# A nanobody against an antibiotic acetyltransferase

A glutamate, its negative charge set between a valine and an isoleucine, lay in a loop of the target, an antibiotic acetyltransferase from Bacillota. The binder was a 114-residue nanobody. All structures and outcomes described here were computational predictions, and none was measured.

Target, possibly one domain of the protein: MKWRKINKHNDTFYVNITDFNCVSVGKGTYGPIDVLINVDKYKLNIGNYCSIADDVRFILSSDHPLHRISTYPFNEKIFGELGTSAVSKGDIIVHDDVWIGTRSIILSGVEIGQGAVIAAGSIVTKDVPPYAIVAGIPAKIVKYRFSEDLIKELLKIDFSKIDDDLIKENKVLFNENIESVIQIKKIQNRWEWTAK

Starting nanobody: QVQLVETGGGLVQPGGSLRLSCTASGFRGRFYLMTWYRQAPGKQRELVAVIVAGLPIINYTDSVRGRFTISRDNTKNMVYLQMNSLKPEDTAVYYCNVRGSDSWGQGTQVTVSS

Co-folded model of the target and the binder:
């Protein structure tokens, strides 16, 4: 209800979010948003036109300190203090056009570049470069979606400037397999240059 | 909020050089795209160059390839555009931007004229 009111620009629904102000999701993105434990210090930012599969989990601040006498949260459990033992490596940032496969876990401090793919069942512990495909536990780069020359051209595409009308007008271009720079330049010429 | 400040423009003769600077703040992340755009009077803003912060990925629009060089100083949050072999058709207001931001700076005027 409240989640949908502030997310009318996308098709996401929340599963577990204690503070909606800590999570932002871009245009056109869909799927369940499940964020484990946040103490209002860290943010999850998800970009435009991302595909979030079921059972994906983002872990912002549920780590325990590793360099103390114990990993037990004495402050919360015994000393009566709130929110002081949780550890985080920082915000999670998911850029535009990212596909996160089912049952994947994204750890704190991770940044996932535009166009990356997180294979099903992966645990992502480190940054994922643009257009990389990662898989496994811990996730490792398996390959890139495209050659370096194609990736360079794809990175010129700004998904924040795309809307549904542009996509509908260019159905063939958006549905064909990309094999050459020429195809990408047709898309770039249609929307990257329409700024007012 | 993102804040962008462009500097380094000026009047230069054809064949000359200029170096533009962009200071960007108020954004998050390590893989953001930094972009130079330009807009000539009465024309749409056009992409000039892009660099992906934190990666050795750089690209240019065809009309400036080989003449312009985009670079970044990670320690200062600065992006540069070195413009060599300038032509009258390069005359424009130059803007930098962080991809996905709706905020724009004032731009810096580049005029190539004899």
């Amino acid at each position: 209800m409240k989640w949908r009111k502030i997310n009318k620009h996308n098709d996401t629904f929340y599963v577990n979010i204690t503070d909606f102000n800590c999570v932002s999701v871009g245009k056109g993105t869909y799927g369940p948003i499940d964020v484990l434990i946040n103490v209002d210090k860290y943010k999850l930012n998800i970009g435009n036109y991302c595909s979030i599969a079921d059972d994906v989990r983002f872990i912002l601040s549920s780590d325990h300190p590793l360099h103390r006498i114990s990993t037990y949260p004495f402050n919360e459990k015994i000393f009566g203090e709130l929110g002081t033992s949780a550890v985080s490596k920082g915000d999670i940032i998911v850029h535009d056009d990212v596909w996160i496969g089912t049952r994947s876990i994204i750890l704190s401090g991770v940044e996932i570049g535009q166009g990356a793919v997180i294979a099903a069942g992966s645990i992502v512990t480190k940054d994922v470069p643009p257009y990389a495909i990662v898989a496994g536990i811990p996730a490792k780069i398996v390959k890139y979606r495209f050659s370096e020359d194609l990736i360079k051209e794809l990175l010129k595409i700004d998904f924040s400037k795309i809307d549904d009308d542009l996509i509908k007008e260019n159905k063939v271009l958006f549905n064909e397999n990309i094999e050459s720079v020429i195809q990408i330049k047709k898309i770039q010429n249609r929307w990257e240059w329409t700024a007012k | 909020q993102v804040q962008l400040v462009e500097t380094g423009g000026g009047l230069v003769q054809p064949g000359g050089s200029l170096r533009l600077s962009c200071t960007a703040s108020g954004f998050r992340g390590r893989f953001y795209l930094m972009t130079w755009y330009r807009q000539a009077p009465g024309k749409q803003r056009e992409l000039v160059a892009v660099i992906v912060a934190g990666l050795p990925i750089i690209n240019y629009t065809d009309s400036v390839r080989g003449r312009f060089t985009i670079s970044r100083d990670n320690t200062k949050n600065m992006v540069y555009l070195q413009m060599n072999s300038l032509k009258p058709e390069d005359t424009a207001v130059y803007y930098c931007n962080v991809r996905g931001s709706d905020s724009w700076g004032q731009g810096t005027q580049v005029t190539v004229s004899s």

Residues were numbered sequentially along each chain, without an antibody numbering scheme. Each mutant was built on the best design so far and compared with it.

## The binder's CDR1 and CDR3

The first mutant combined R28T in CDR1 with R99K in CDR3, and it scored below the starting design. One substitution removed a positive charge, while the other moved a charge onto a shorter side chain. Neither design settled into a reliable pose, so contacts could not explain the difference. The starting sequence was kept.

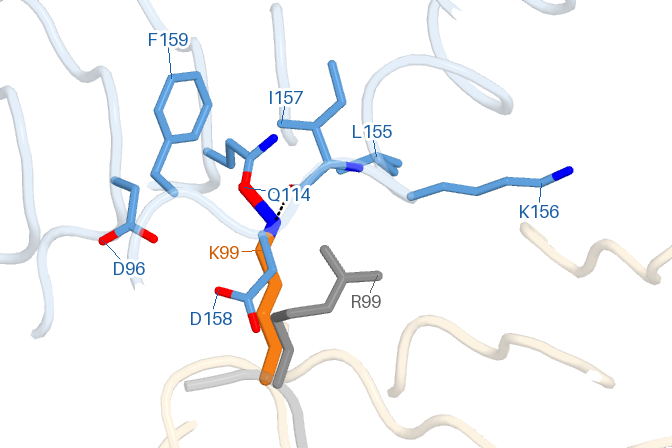
R99K is shown with target residues including L155, I157 and D158, with the old side chain gray, the new one orange and the target blue. In every panel, a dashed line is a polar contact in that particular model; the text goes by what most predictions agree on, which may be fewer bonds.

With Y32A in CDR1, the modelled interaction got much stronger. The nanobody now took up a well-defined position, with its A32 just grazing the target's H95 and E111. Since alanine offered so little contact itself, the likely explanation was that the bulky tyrosine had kept the loop from seating. Y32A was carried forward.

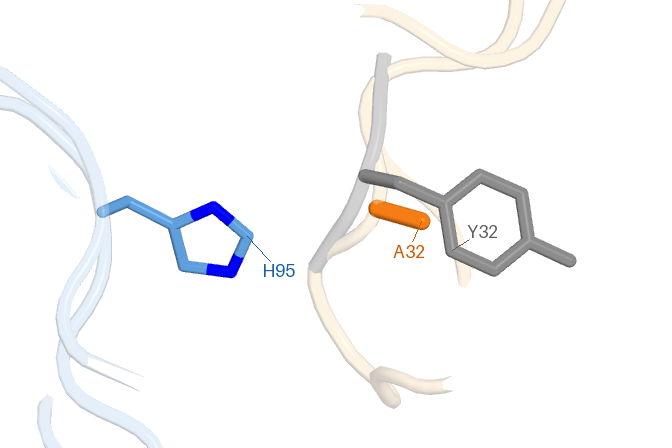
Y32A is shown beside the target's H95.

R28N, also in CDR1, scored below the Y32A design. The binder's arginine had packed against the target's loop residue D91 and formed a salt bridge with it. Asparagine hydrogen-bonded to D91 and packed against I93 in a nearby strand, but these neutral contacts apparently did not make up for the lost charge pair.

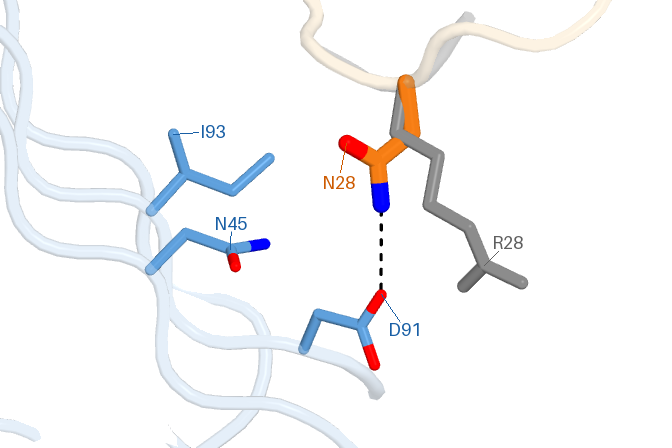
R28N is shown with the target's N45, D91 and I93.

Removing the same side chain through R28G made the modelled interaction much weaker, and the pose became uncertain. Glycine could neither pair with the target's D91 nor pack against it, and it may also have loosened CDR1. Arginine, asparagine and glycine thus ranked in the order of what they could offer an aspartate.

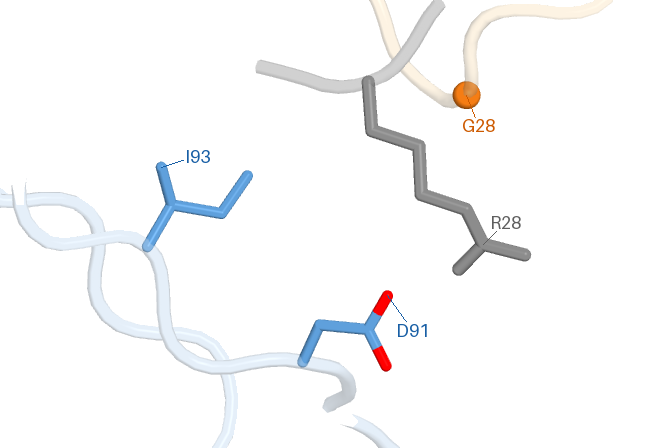
R28G, laid onto the earlier design's pose, is shown with the target's D91 and I93.

The mutant pairing R30K in CDR1 with R99Y in CDR3 scored far below the best design so far and could not be placed with confidence. The binder's R30 had made a salt bridge to the target's D127, hydrogen-bonded to the G109 backbone and packed on E111, which its own backbone also bonded. The binder's R99 had packed and formed a salt bridge with the target's D158 while hydrogen-bonding to the backbone of L155 and I157. Two polar networks were altered at once, so this mutant alone could not apportion the loss.

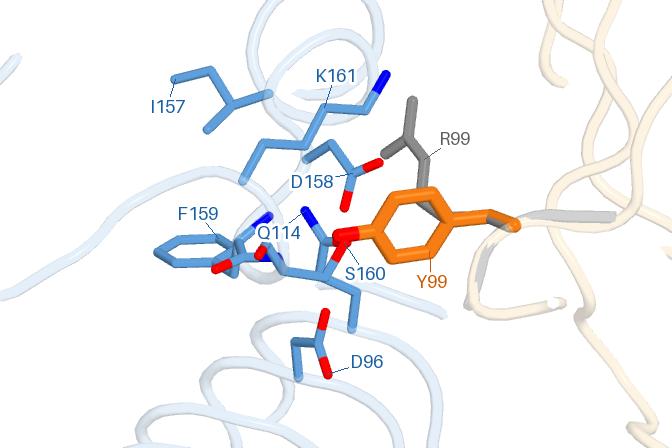
R99Y, laid onto the earlier design's pose, is shown with target residues including Q114, I157 and D158.

## CDR2 and the middle of CDR1

V52N in CDR2 left the modelled interaction much weaker. The binder's valine had only brushed the target's P130 and L155, yet with asparagine no dependable pose remained. Both neighbours were nonpolar, so the amide may have lacked hydrogen-bond partners. Such light contact did not by itself account for so large a loss.

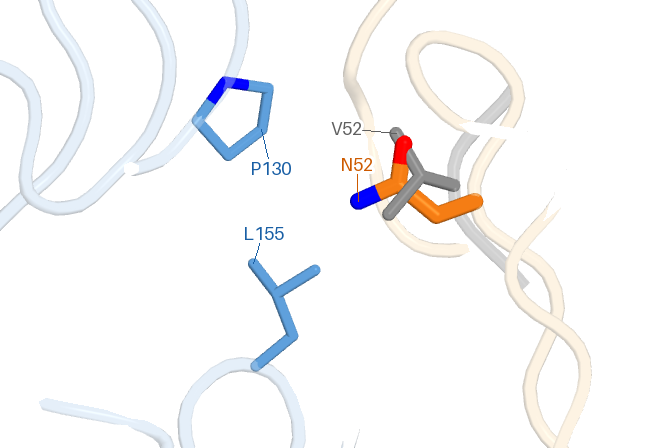
V52N is shown with the target's P130 and L155.

Together, G29S and R30L in CDR1 scored far below the Y32A design, again without a reliable pose. The binder's G29 had lain lightly against the target's I93 and E111, where serine added bulk. Leucine at 30 could not reproduce the arginine's side-chain bonds to the target's G109 and D127. Either substitution, or both, could have been responsible.

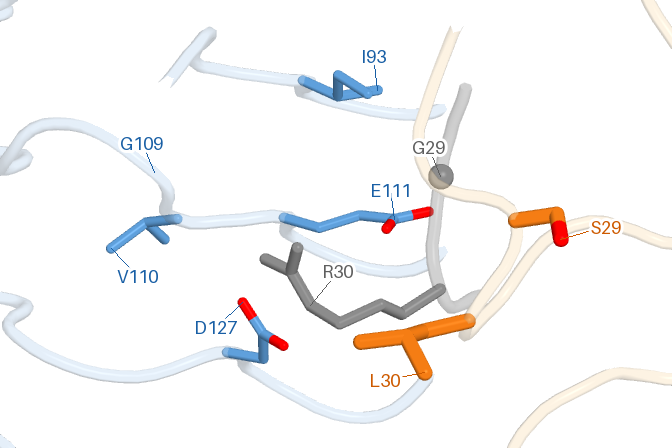
R30L and G29S are shown with the target's I93, G109, V110, E111 and D127.

G29D on its own also made the modelled interaction much weaker and left the pose undefined. It put a carboxylate where the binder's glycine had skimmed the target's I93 and negatively charged E111. Charge repulsion was plausible, but so was a need for glycine's small size or backbone freedom, which would also fit the serine-containing mutant.

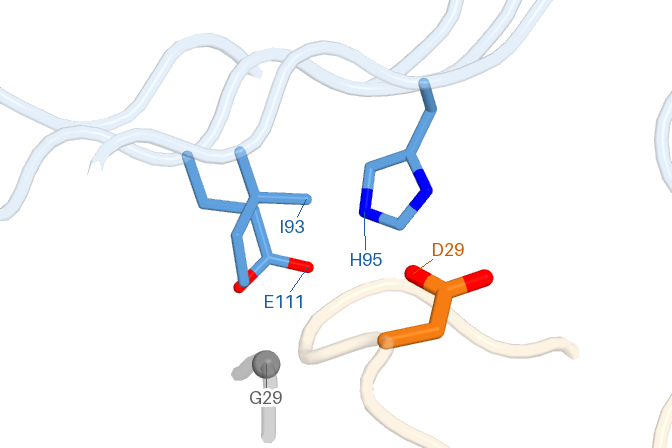
G29D is shown with the target's I93, H95 and E111.

Next came R30N, which scored far below the best design so far. No trustworthy pose emerged to compare with the arginine's contacts at the target's G109, E111 and D127. Asparagine was shorter and uncharged, so the salt bridge to D127 was no longer possible, which may have mattered in this background.

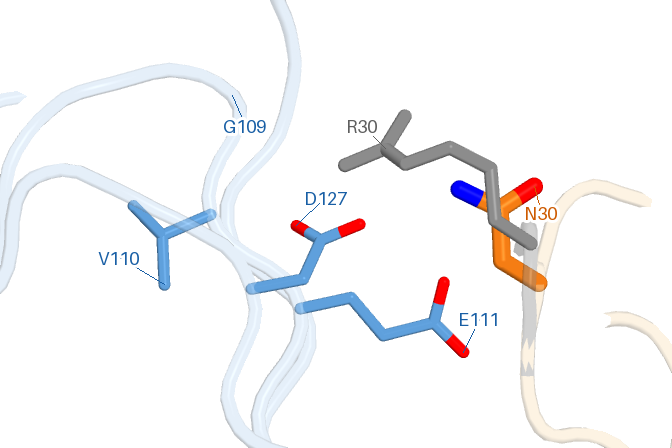
R30N is shown with the target's G109, V110, E111 and D127.

With R30K alone, the modelled interaction was again much weaker. The binder's lysine kept the salt bridge to the target's D127 and the backbone hydrogen bond to E111, and it packed on both residues. It lost the hydrogen bond to the G109 backbone, a modest change for so large a drop. Positive charge was evidently not enough here, and this substitution could have accounted for the earlier R30K and R99Y result.

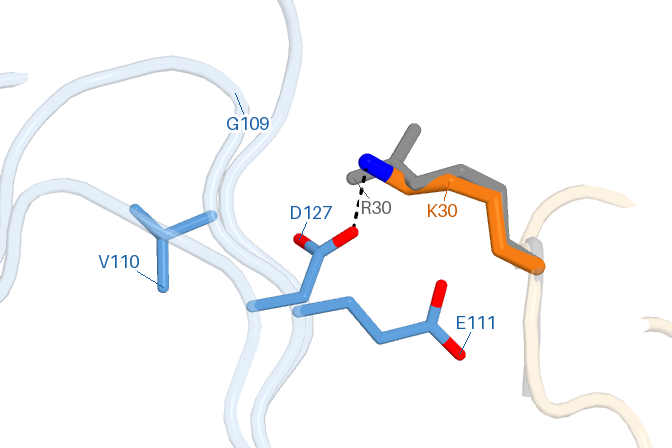
R30K is shown with the target's G109, V110, E111 and D127.

## The target's loops and neighbouring helix

I58F in CDR2 scored above the best design so far. Phenylalanine, like isoleucine before it, made only glancing contact with the target's helix residue K152. The new contacts appeared in CDR1, where the binder's F31 now packed against the target's G113 and P130. This suggested an indirect effect on how the nanobody sat. I58F was carried forward with Y32A.

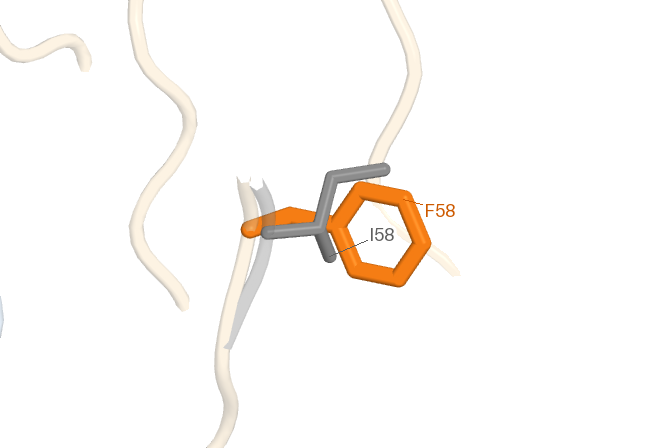
I58F is shown with no target residue close enough to be drawn.

In this background, R30I made the modelled interaction weaker. The binder's arginine had by now been forming salt bridges with both E111 and D127 of the target, besides bonding to the G109 backbone and packing on E111. Isoleucine kept only the backbone hydrogen bond to E111, and the binder's framework residue R45 gained packing against the target's A195. A branched hydrocarbon seemed a poor match for these acidic loops.

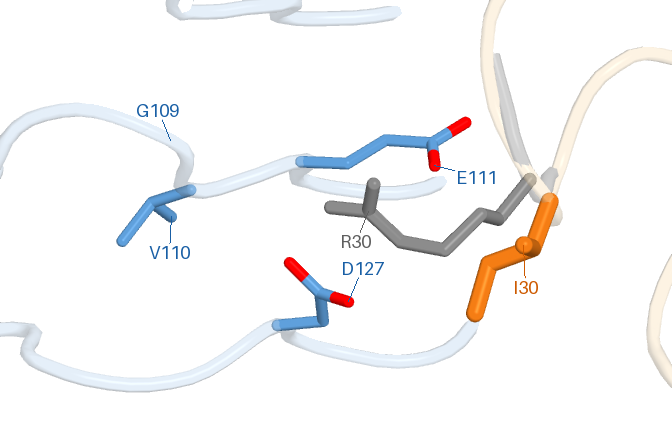
R30I is shown with the target's G109, V110, E111 and D127.

The CDR2 pair I57W and N59K scored far below the I58F design and had no convincing pose. The binder's I57 had lightly touched the target's K152 and L155. Its N59 had packed against K152 and K156 and hydrogen-bonded to E153 and the K152 backbone. Tryptophan may have crowded the helix, and lysine may have been repelled by the target's lysines, but the two effects were not separated.

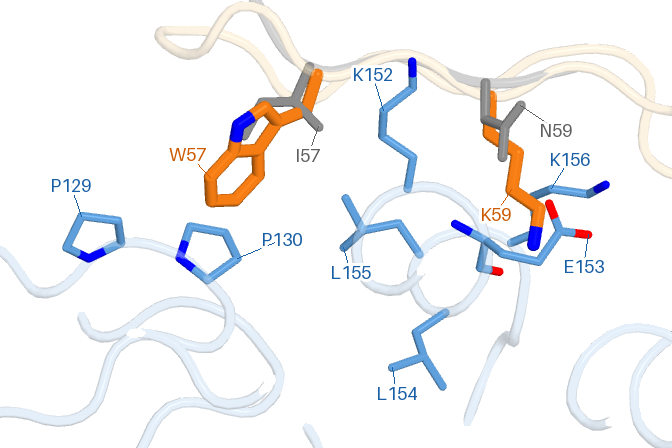
N59K and I57W, laid onto the earlier design's pose, are shown with target residues including K152, E153, L155 and K156.

F31L in CDR1 left the modelled interaction essentially unchanged. The binder's phenylalanine had packed against the target's E111, G113 and the stretch from D127 to P130. Leucine retained E111 and G113, including the backbone hydrogen bond to E111, while the binder's R30 lost its packing and salt bridge with E111. These losses did not explain the tie, though they suggested that the full aromatic ring was dispensable. F31 stayed.

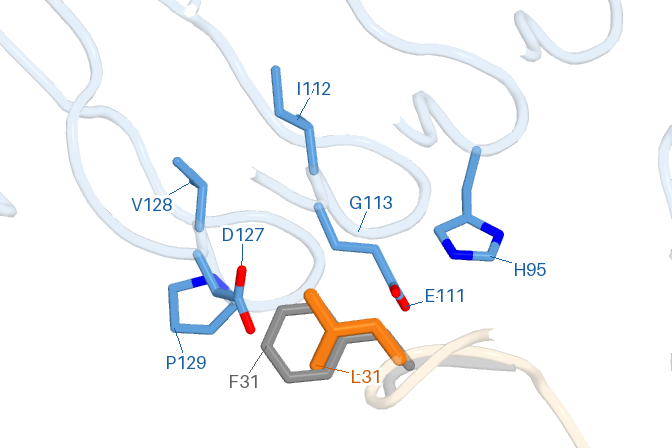
F31L is shown with target residues including E111, G113, D127 and P129.

R30N, now made on the I58F design, scored level with it. Asparagine preserved only the backbone hydrogen bond to the target's E111, giving up the salt bridges, the packing and the bond to G109. Isoleucine had kept the same contact and fared worse, so that bond could not explain the tie, although a polar residue may have suited these loops better. The same substitution had been very costly before I58F, which showed how much its effect depended on background. R30 was retained.

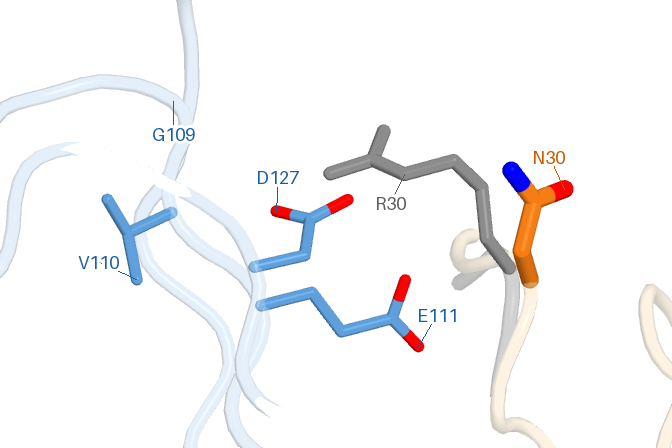
R30N in the I58F background is shown with the target's G109, V110, E111 and D127.

With L33I in CDR1 and R99Q in CDR3, the modelled interaction got stronger. The binder's I33 kept leucine's packing on the target's L155 and added Q114. Its Q99 gave up the salt bridge to the target's D158 and the bond to the I157 backbone, but still packed on D158 and bonded to the L155 backbone. The binder's V52 and I57 now packed on L155, and its G100 backbone hydrogen-bonded to D158. A closer fit around L155 may have outweighed the lost charge pair, though neither substitution could be credited alone. Both were kept.

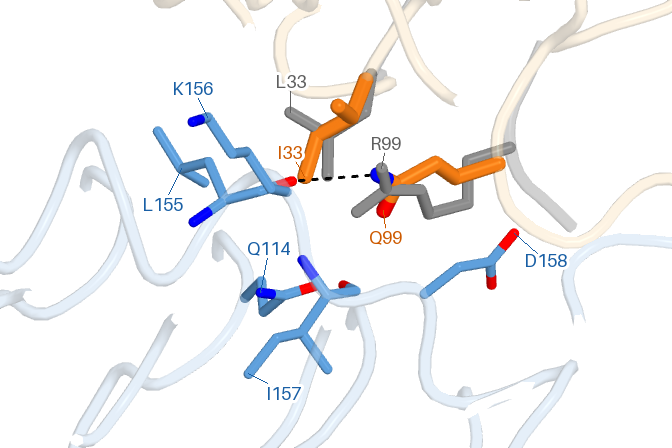
R99Q and L33I are shown with the target's Q114, L155, K156, I157 and D158.

## The whole interface

The best design overall carried Y32A, L33I, I58F and R99Q. It had a confidently predicted interface and scored far above the start.

Final nanobody: QVQLVETGGGLVQPGGSLRLSCTASGFRGRFAIMTWYRQAPGKQRELVAVIVAGLPIFNYTDSVRGRFTISRDNTKNMVYLQMNSLKPEDTAVYYCNVQGSDSWGQGTQVTVSS

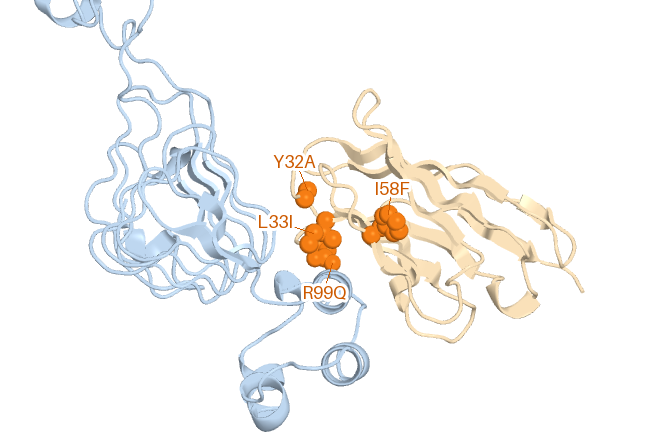
The final complex is shown with the target pale blue, the binder pale orange and the side chains that differ from the start as orange spheres.

Against the target's acidic loops, the predictions favored arginine at binder position 28, facing D91, followed by glycine at 29. Arginine was also the safest choice at 30, facing E111 and D127, although asparagine matched it once F58 was present. Position 31 accepted either phenylalanine or leucine, and a small alanine at 32 was strongly preferred to tyrosine.

Around the target's L155, the favored design placed aliphatic side chains at 33, 52 and 57, with phenylalanine at 58 apparently helping indirectly. Neutral amides at 59 and 99 hydrogen-bonded to the target's backbone. The binder's Y37 packed on the target's W193, its L47 and V50 on K156, and its D62 paired with K185, but these positions were never varied.

The predictions argued against glycine or asparagine at 28, aspartate at 29, lysine or isoleucine at 30, tyrosine at 32, asparagine at 52, and the combination of tryptophan at 57 with lysine at 59.